# Sequence changes in a minibinder against MIX23

The target is protein MIX23 from Culicomorpha, possibly a single domain of it. Its site is a helical surface where nonpolar side chains lie among glutamines and charged residues. All structures and binding outcomes described here are computed, not measured.

Target sequence: MSFKYECADFSQFQEQLKKMRDLDDKIIYALNTTIPTESFKGQVDAEAKCRDLHGQLESGYSHRQEAIKKCIVVCADTVKTLKDKREENKDDVALNKQFKTEQRKLRLLQSELSVEDIIRERTQKTFRERCRLFFRFDSL

Starting binder: MSPFETEKVFLLFFVAYILYRDAKDDGDVSEEEVARLEADAQAYADRLPDPEGALAAARRFMGEHQ

In silico complex, binder last:
Amino acid sequence: MSFKYECADFSQFQEQLKKMRDLDDKIIYALNTTIPTESFKGQVDAEAKCRDLHGQLESGYSHRQEAIKKCIVVCADTVKTLKDKREENKDDVALNKQFKTEQRKLRLLQSELSVEDIIRERTQKTFRERCRLFFRFDSL
Amino acid sequence: MSPFETEKVFLLFFVAYILYRDAKDDGDVSEEEVARLEADAQAYADRLPDPEGALAAARRFMGEHQ
Repeated sequence: MSFKYECADFSQFQEQLKKMRDLDDKIIYALNTTIPTESFKGQVDAEAKCRDLHGQLESGYSHRQEAIKKCIVVCADTVKTLKDKREENKDDVALNKQFKTEQRKLRLLQSELSVEDIIRERTQKTFRERCRLFFRFDSL
Repeated sequence: MSPFETEKVFLLFFVAYILYRDAKDDGDVSEEEVARLEADAQAYADRLPDPEGALAAARRFMGEHQ
């Protein structure tokens, strides 16, 4: 179990998301340093490596987006519950703070989706540039 | 249309919808912020090969899940 999505501890969730994104950076580094432009002998190996690295990039994106989705659903449910409790006790300072904190989490989670889009566009561009001779573009 | 693209359209509108409810009810969220979030979701959908298809799929998905 390499990564655990736990939205209840949002700080830990964000740190785990960042670590998983750092793995994508390592995959891009491998693309840039291990996919040769040389010789017949390396061409078959390069195709297999391109296929493997593409699979790793797609898997990482899928897992991160699923984790963000689950966290959004949990936060949305929590906002709904806190809104109902706030209507019953409008002078509760701690309850109002909790409500605002959960709203902020939703805004941050939306921004995390935007970051995922930027990462995917950048990694797909790099993948196409490095693997176009070994991988069909219409498969991407 | 990939499942990731459809899901992202849904998630962007869902977040905007949740925040809009709070803005309407004296929440700590402005109508302007909600409109910006909806515009971002629409802009993403517009970049897809079939924007109207993506929006229709997201609405069906939203109806099935809330």

The 66-residue binder has three helices and meets the target mainly through helix 1. Each step makes changes to the template, the best design so far, and is compared with it.

Step 1. L12I+I18Q is predicted to destabilize the complex. In the template's helix 1, L12 rests against target Q110 and L113, and I18 against V79 and L106. The variant cannot be placed reliably, but altered branching at 12 or a polar amide at 18 may disturb this packing.

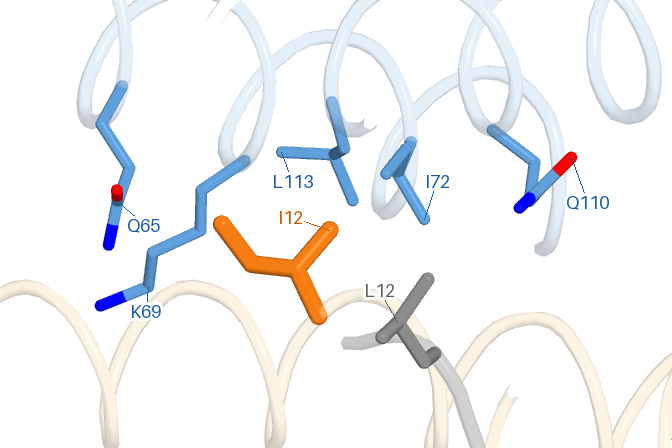
L12I overlaid on the template's pose near target Q110 and L113, with the old side chain gray, the new one orange and target residues blue. Throughout, dashed lines are the polar contacts of just the one model drawn; the text goes by what most predictions agree on, which may be fewer bonds.

Step 2. D22K+E33Y also gives a predicted loss of stability. Binder D22 originally touches target F99 and hydrogen-bonds to Q103, while E33 in helix 2 forms a salt bridge with target R107. The new contacts are uncertain, although tyrosine cannot keep that bridge and lysine may be repelled by nearby target lysines.

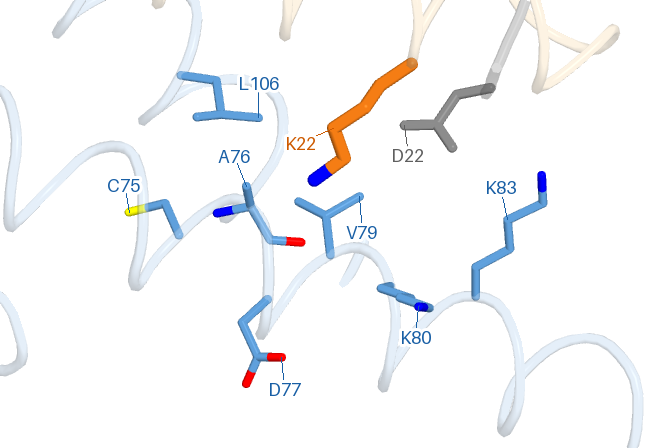
D22K overlaid on the template's pose, with target V79, K80 and K83.

Step 3. With E7I+F61Y, the complex is expected to be less stable. Binder E7 hydrogen-bonds to target Q65 and pairs with K69, neither of which an isoleucine side chain can do. F61 in helix 3 has no consistent target contact, so suspicion falls on position 7, though no dependable pose confirms this.

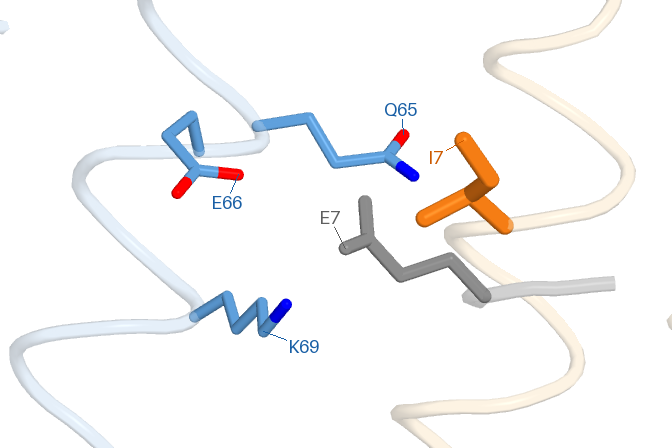
E7I overlaid on the template's pose, beside target Q65, E66 and K69.

Step 4. F4W+Y44H is predicted to be destabilizing. Binder F4, early in helix 1, lies against target Y61 and S62, and Y44 in helix 2 against D117. Either replacement ring might fit less well, but the variant's placement is too uncertain to tell.

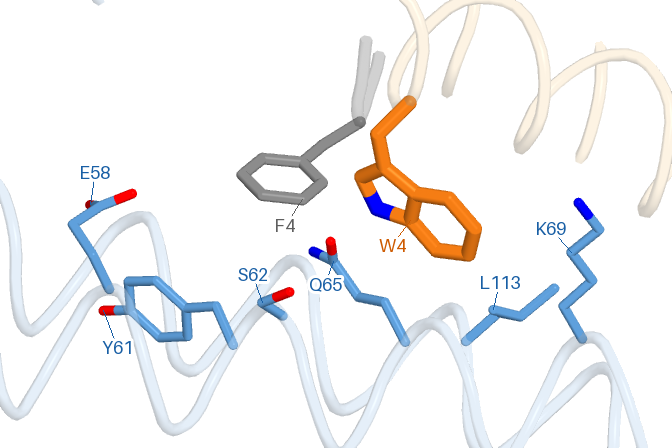
F4W with target Y61, S62 and Q65.

Step 5. V15I+D22I is predicted to stabilize the complex greatly and becomes the template. Binder I15 keeps valine's contacts with target I72 and L106 and also reaches Q110. I22 trades the hydrogen bond to target Q103 for packing against V79, F99 and Q103, while binder F4 gains target R120. Fuller nonpolar packing plausibly explains the gain, though neither change is tested alone.

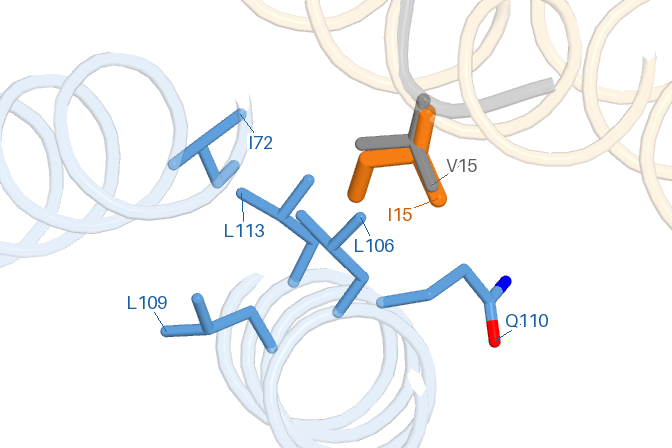
V15I among target I72, L106 and Q110.

Step 6. For I22R+Y44E, the prediction is strong destabilization. No reliable pose emerges. Arginine would put a charge where binder I22 meets target V79 and F99, and glutamate at 44 would face the like-charged target D117, so both could contribute.

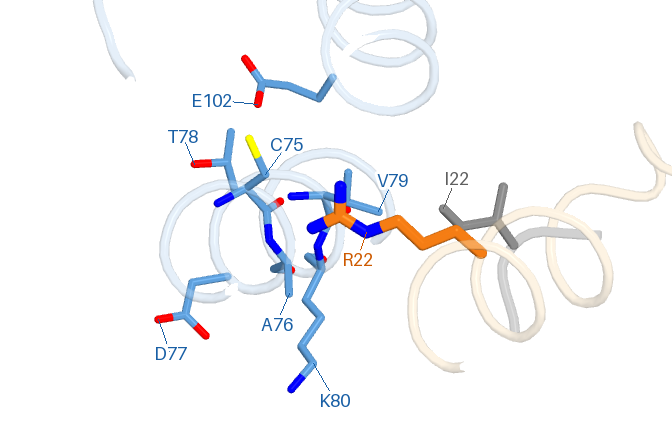
I22R overlaid on the template's pose, near target A76, V79 and K80.

Step 7. F4E+I15V sharply lowers the predicted stability. The variant's contacts are unresolved. It removes the ring that meets target Y61, S62 and R120 and shortens the side chain that meets I72, L106 and Q110, so lost packing is a reasonable guess.

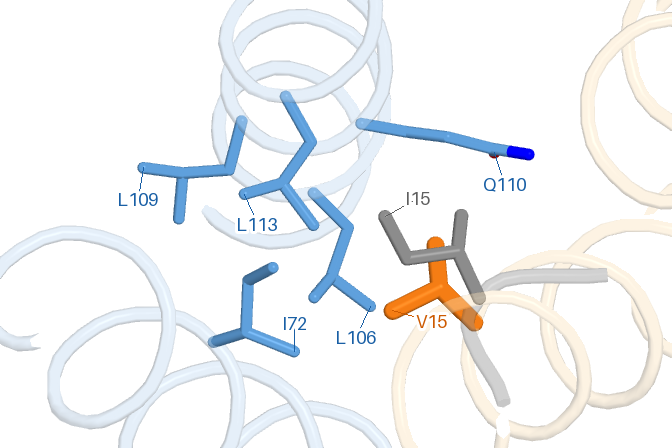
I15V with target I72, L106 and Q110.

Step 8. F4Q+A23G is predicted to stabilize the complex, and both changes are carried forward. Binder Q4 gives up the ring's contacts with target Y61 and R120 but hydrogen-bonds to S62 and keeps the backbone bond to Q65. G23 grazes target Q103, where alanine had no steady contact. Binder L19 now meets Q103 and I22 meets K83, while D25 loses its salt bridge to K83. Removing the methyl group at 23 may let helix 1 settle differently.

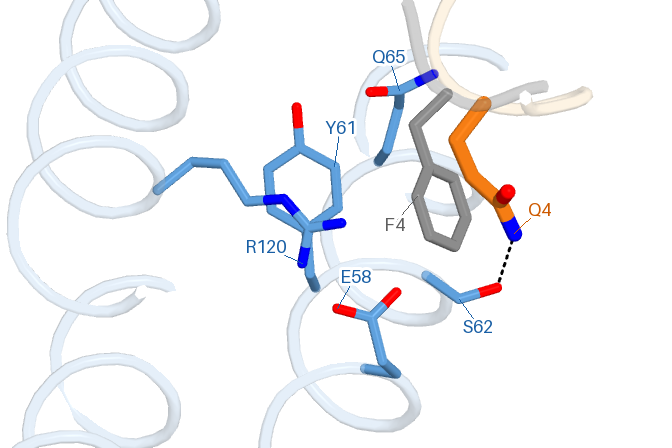
F4Q near target Y61, S62, Q65 and R120.

Step 9. E7D+I18V destabilizes the modelled complex. Binder D7 keeps the salt bridge to target K69 but loses the hydrogen bond to Q65, presumably through shorter reach. V18 still touches target A76 and adds L106. Elsewhere, binder R47 loses its bridge to target D117, which may add to the cost.

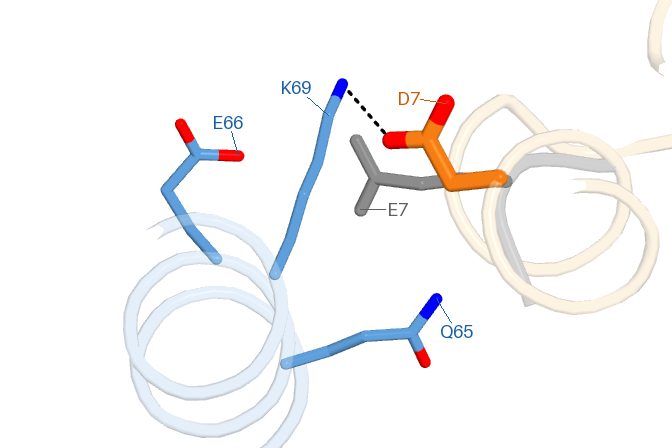
E7D beside target Q65, E66 and K69.

Step 10. I15L+I18L is expected to destabilize the complex. Both leucines retain the isoleucines' contacts and add target L106, but binder L19 shifts from target Q103 to R107, and I22 loses K83. The local contacts do not explain the loss; side-chain shape may affect how the rest of the helix sits.

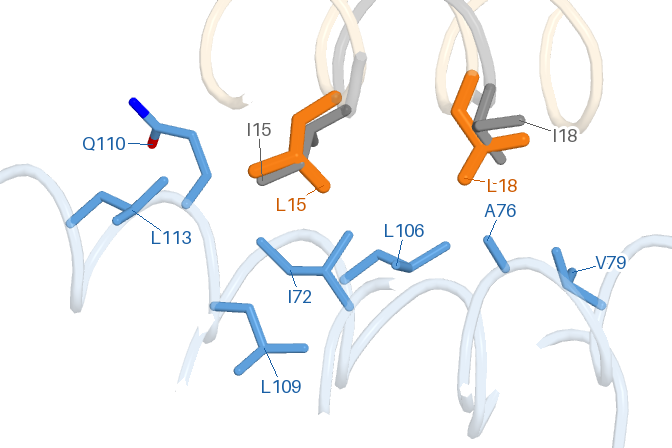
I15L+I18L with target I72, A76, L106 and Q110.

Step 11. F14Y+D26E leaves predicted stability about the same, and the template stands. Binder Y14 lies against target I72 and A76 as phenylalanine does. E26, like aspartate, pairs with target R86 while sitting near the like-charged E87. Both changes preserve the existing chemistry, consistent with the neutral result.

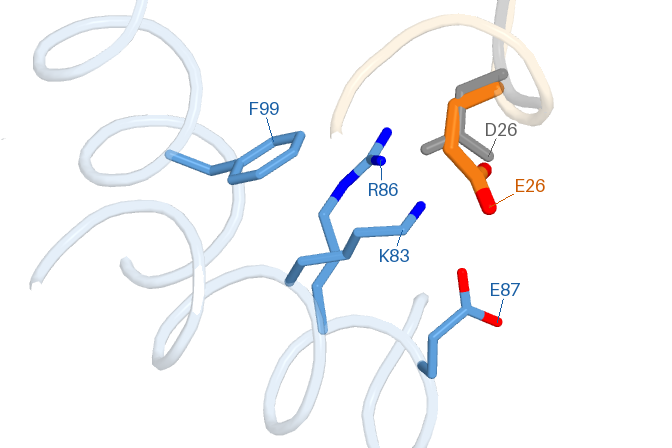
D26E near target R86 and E87.

Step 12. L12K+H65N yields a predicted stabilization and becomes the template. Binder K12 keeps leucine's contact with target L113 and adds a salt bridge to D117 and a backbone hydrogen bond with Q110. In helix 3, N65 touches target K80, replacing histidine's backbone hydrogen bond. Binder I15 gains target L109, while R47 loses its bridge to D117 and K8 its bond to the L113 backbone. Lysine's nonpolar stem and charged tip seem suited to this spot, but its share of the gain is not isolated.

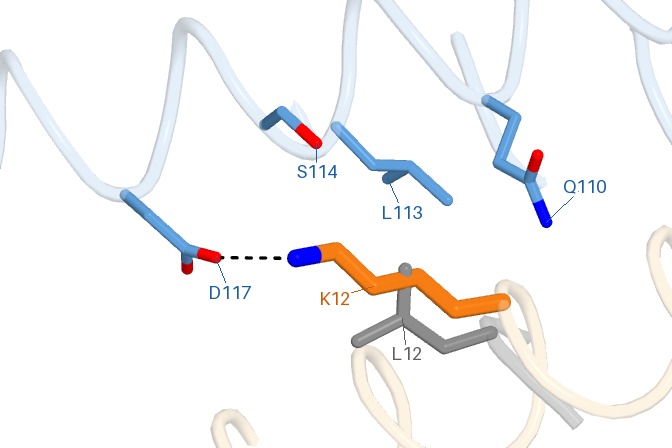
L12K with target Q110, L113 and D117.

Step 13. K12L+I15V is predicted to destabilize the complex severely. Binder L12 lacks the bridge to target D117 and V15 falls short of L109, although the K8 and R47 interactions just lost return. Because this loss is larger than the gain that accompanied K12, isoleucine at 15 probably matters in its own right.

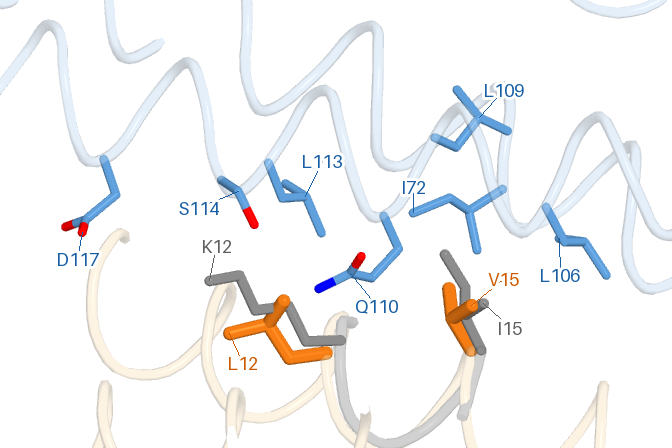
K12L+I15V among target I72, L109, L113 and D117.

Step 14. Q4M+K8S is computed to be roughly neutral and is not kept. Binder M4 adds packing against target Y61, S62 and R120. S8 hydrogen-bonds to target D117, replacing lysine's salt bridge there and its contacts with Y61 and L113. The effects may cancel, or both may be small.

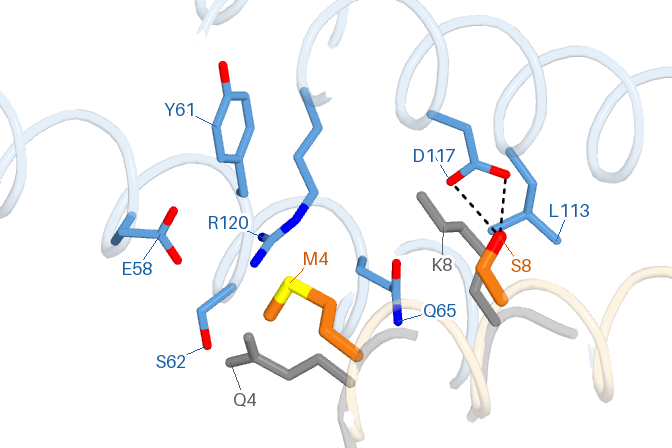
Q4M+K8S near target Y61, S62, D117 and R120.

Step 15. With I22A+Y44S, predicted stability falls. Binder A22 retains target F99 but no longer reaches V79, K83 or Q103. S44 exchanges a glancing contact with target Q110 for a hydrogen bond to D117, and binder I18 gains V79 and L106. These additions apparently fail to make up for the smaller side chains.

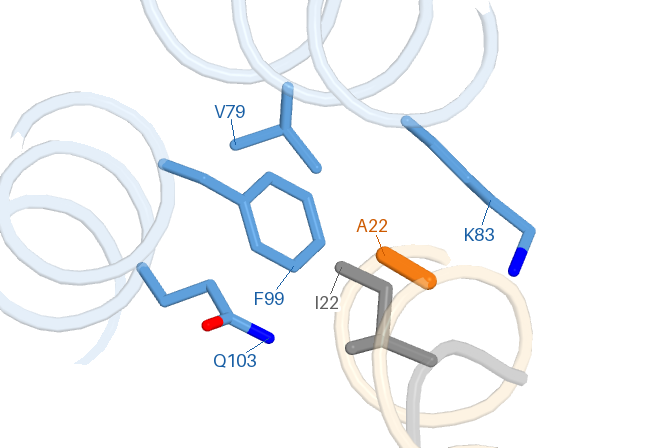
I22A with target V79, K83, F99 and Q103.

Step 16. Q4I+K12E makes little predicted difference, so the template is retained. Binder I4 adds packing against target Y61, S62 and Q65. E12 still touches target L113 but now faces D117 with a like charge. Either the new packing offsets the charge reversal, or the K12 salt bridge contributes little.

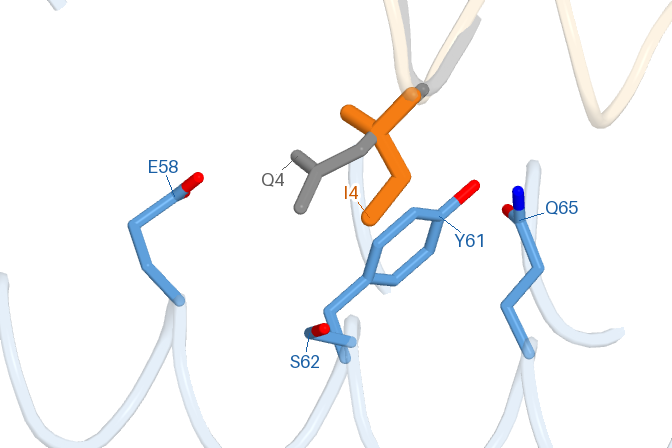
Q4I beside target Y61, S62 and Q65.

The best design is the template from step 12, carrying F4Q+L12K+V15I+D22I+A23G+H65N. Its complex is predicted to be far more stable than the starting one, and its interface is modelled with confidence.

Final binder: MSPQETEKVFLKFFIAYILYRIGKDDGDVSEEEVARLEADAQAYADRLPDPEGALAAARRFMGENQ

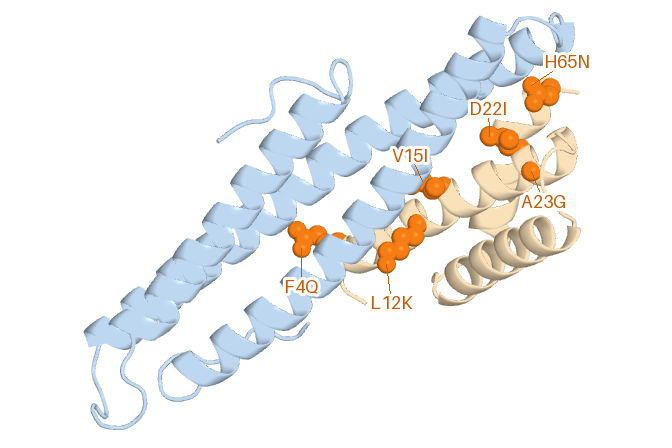
The final complex, with the target pale blue, the binder pale orange and side chains that differ from the start as orange spheres.

The predictions favor a binder with a nonpolar face along helix 1. Isoleucine is preferred at 15, against target I72, L106, L109 and Q110, and at 22, against V79, K83, F99 and Q103. Binder L11, I18, L19 and an aromatic ring at 14 complete this face, while F61 and N65 in helix 3 meet target K80. Complementary charges line the edges: binder E7 pairs with target K69, K8 and K12 with D117, and D25, D26 and D28 with K83, R86 and K100, respectively.

Binder position 4 appears to accept glutamine, methionine or isoleucine, and the charges at 8 and 12 may be dispensable when position 4 adds packing. Although every change is tested with a partner, the predictions argue against valine or leucine at 15, a charged or very small residue at 22, and replacing E7, I18 or Y44.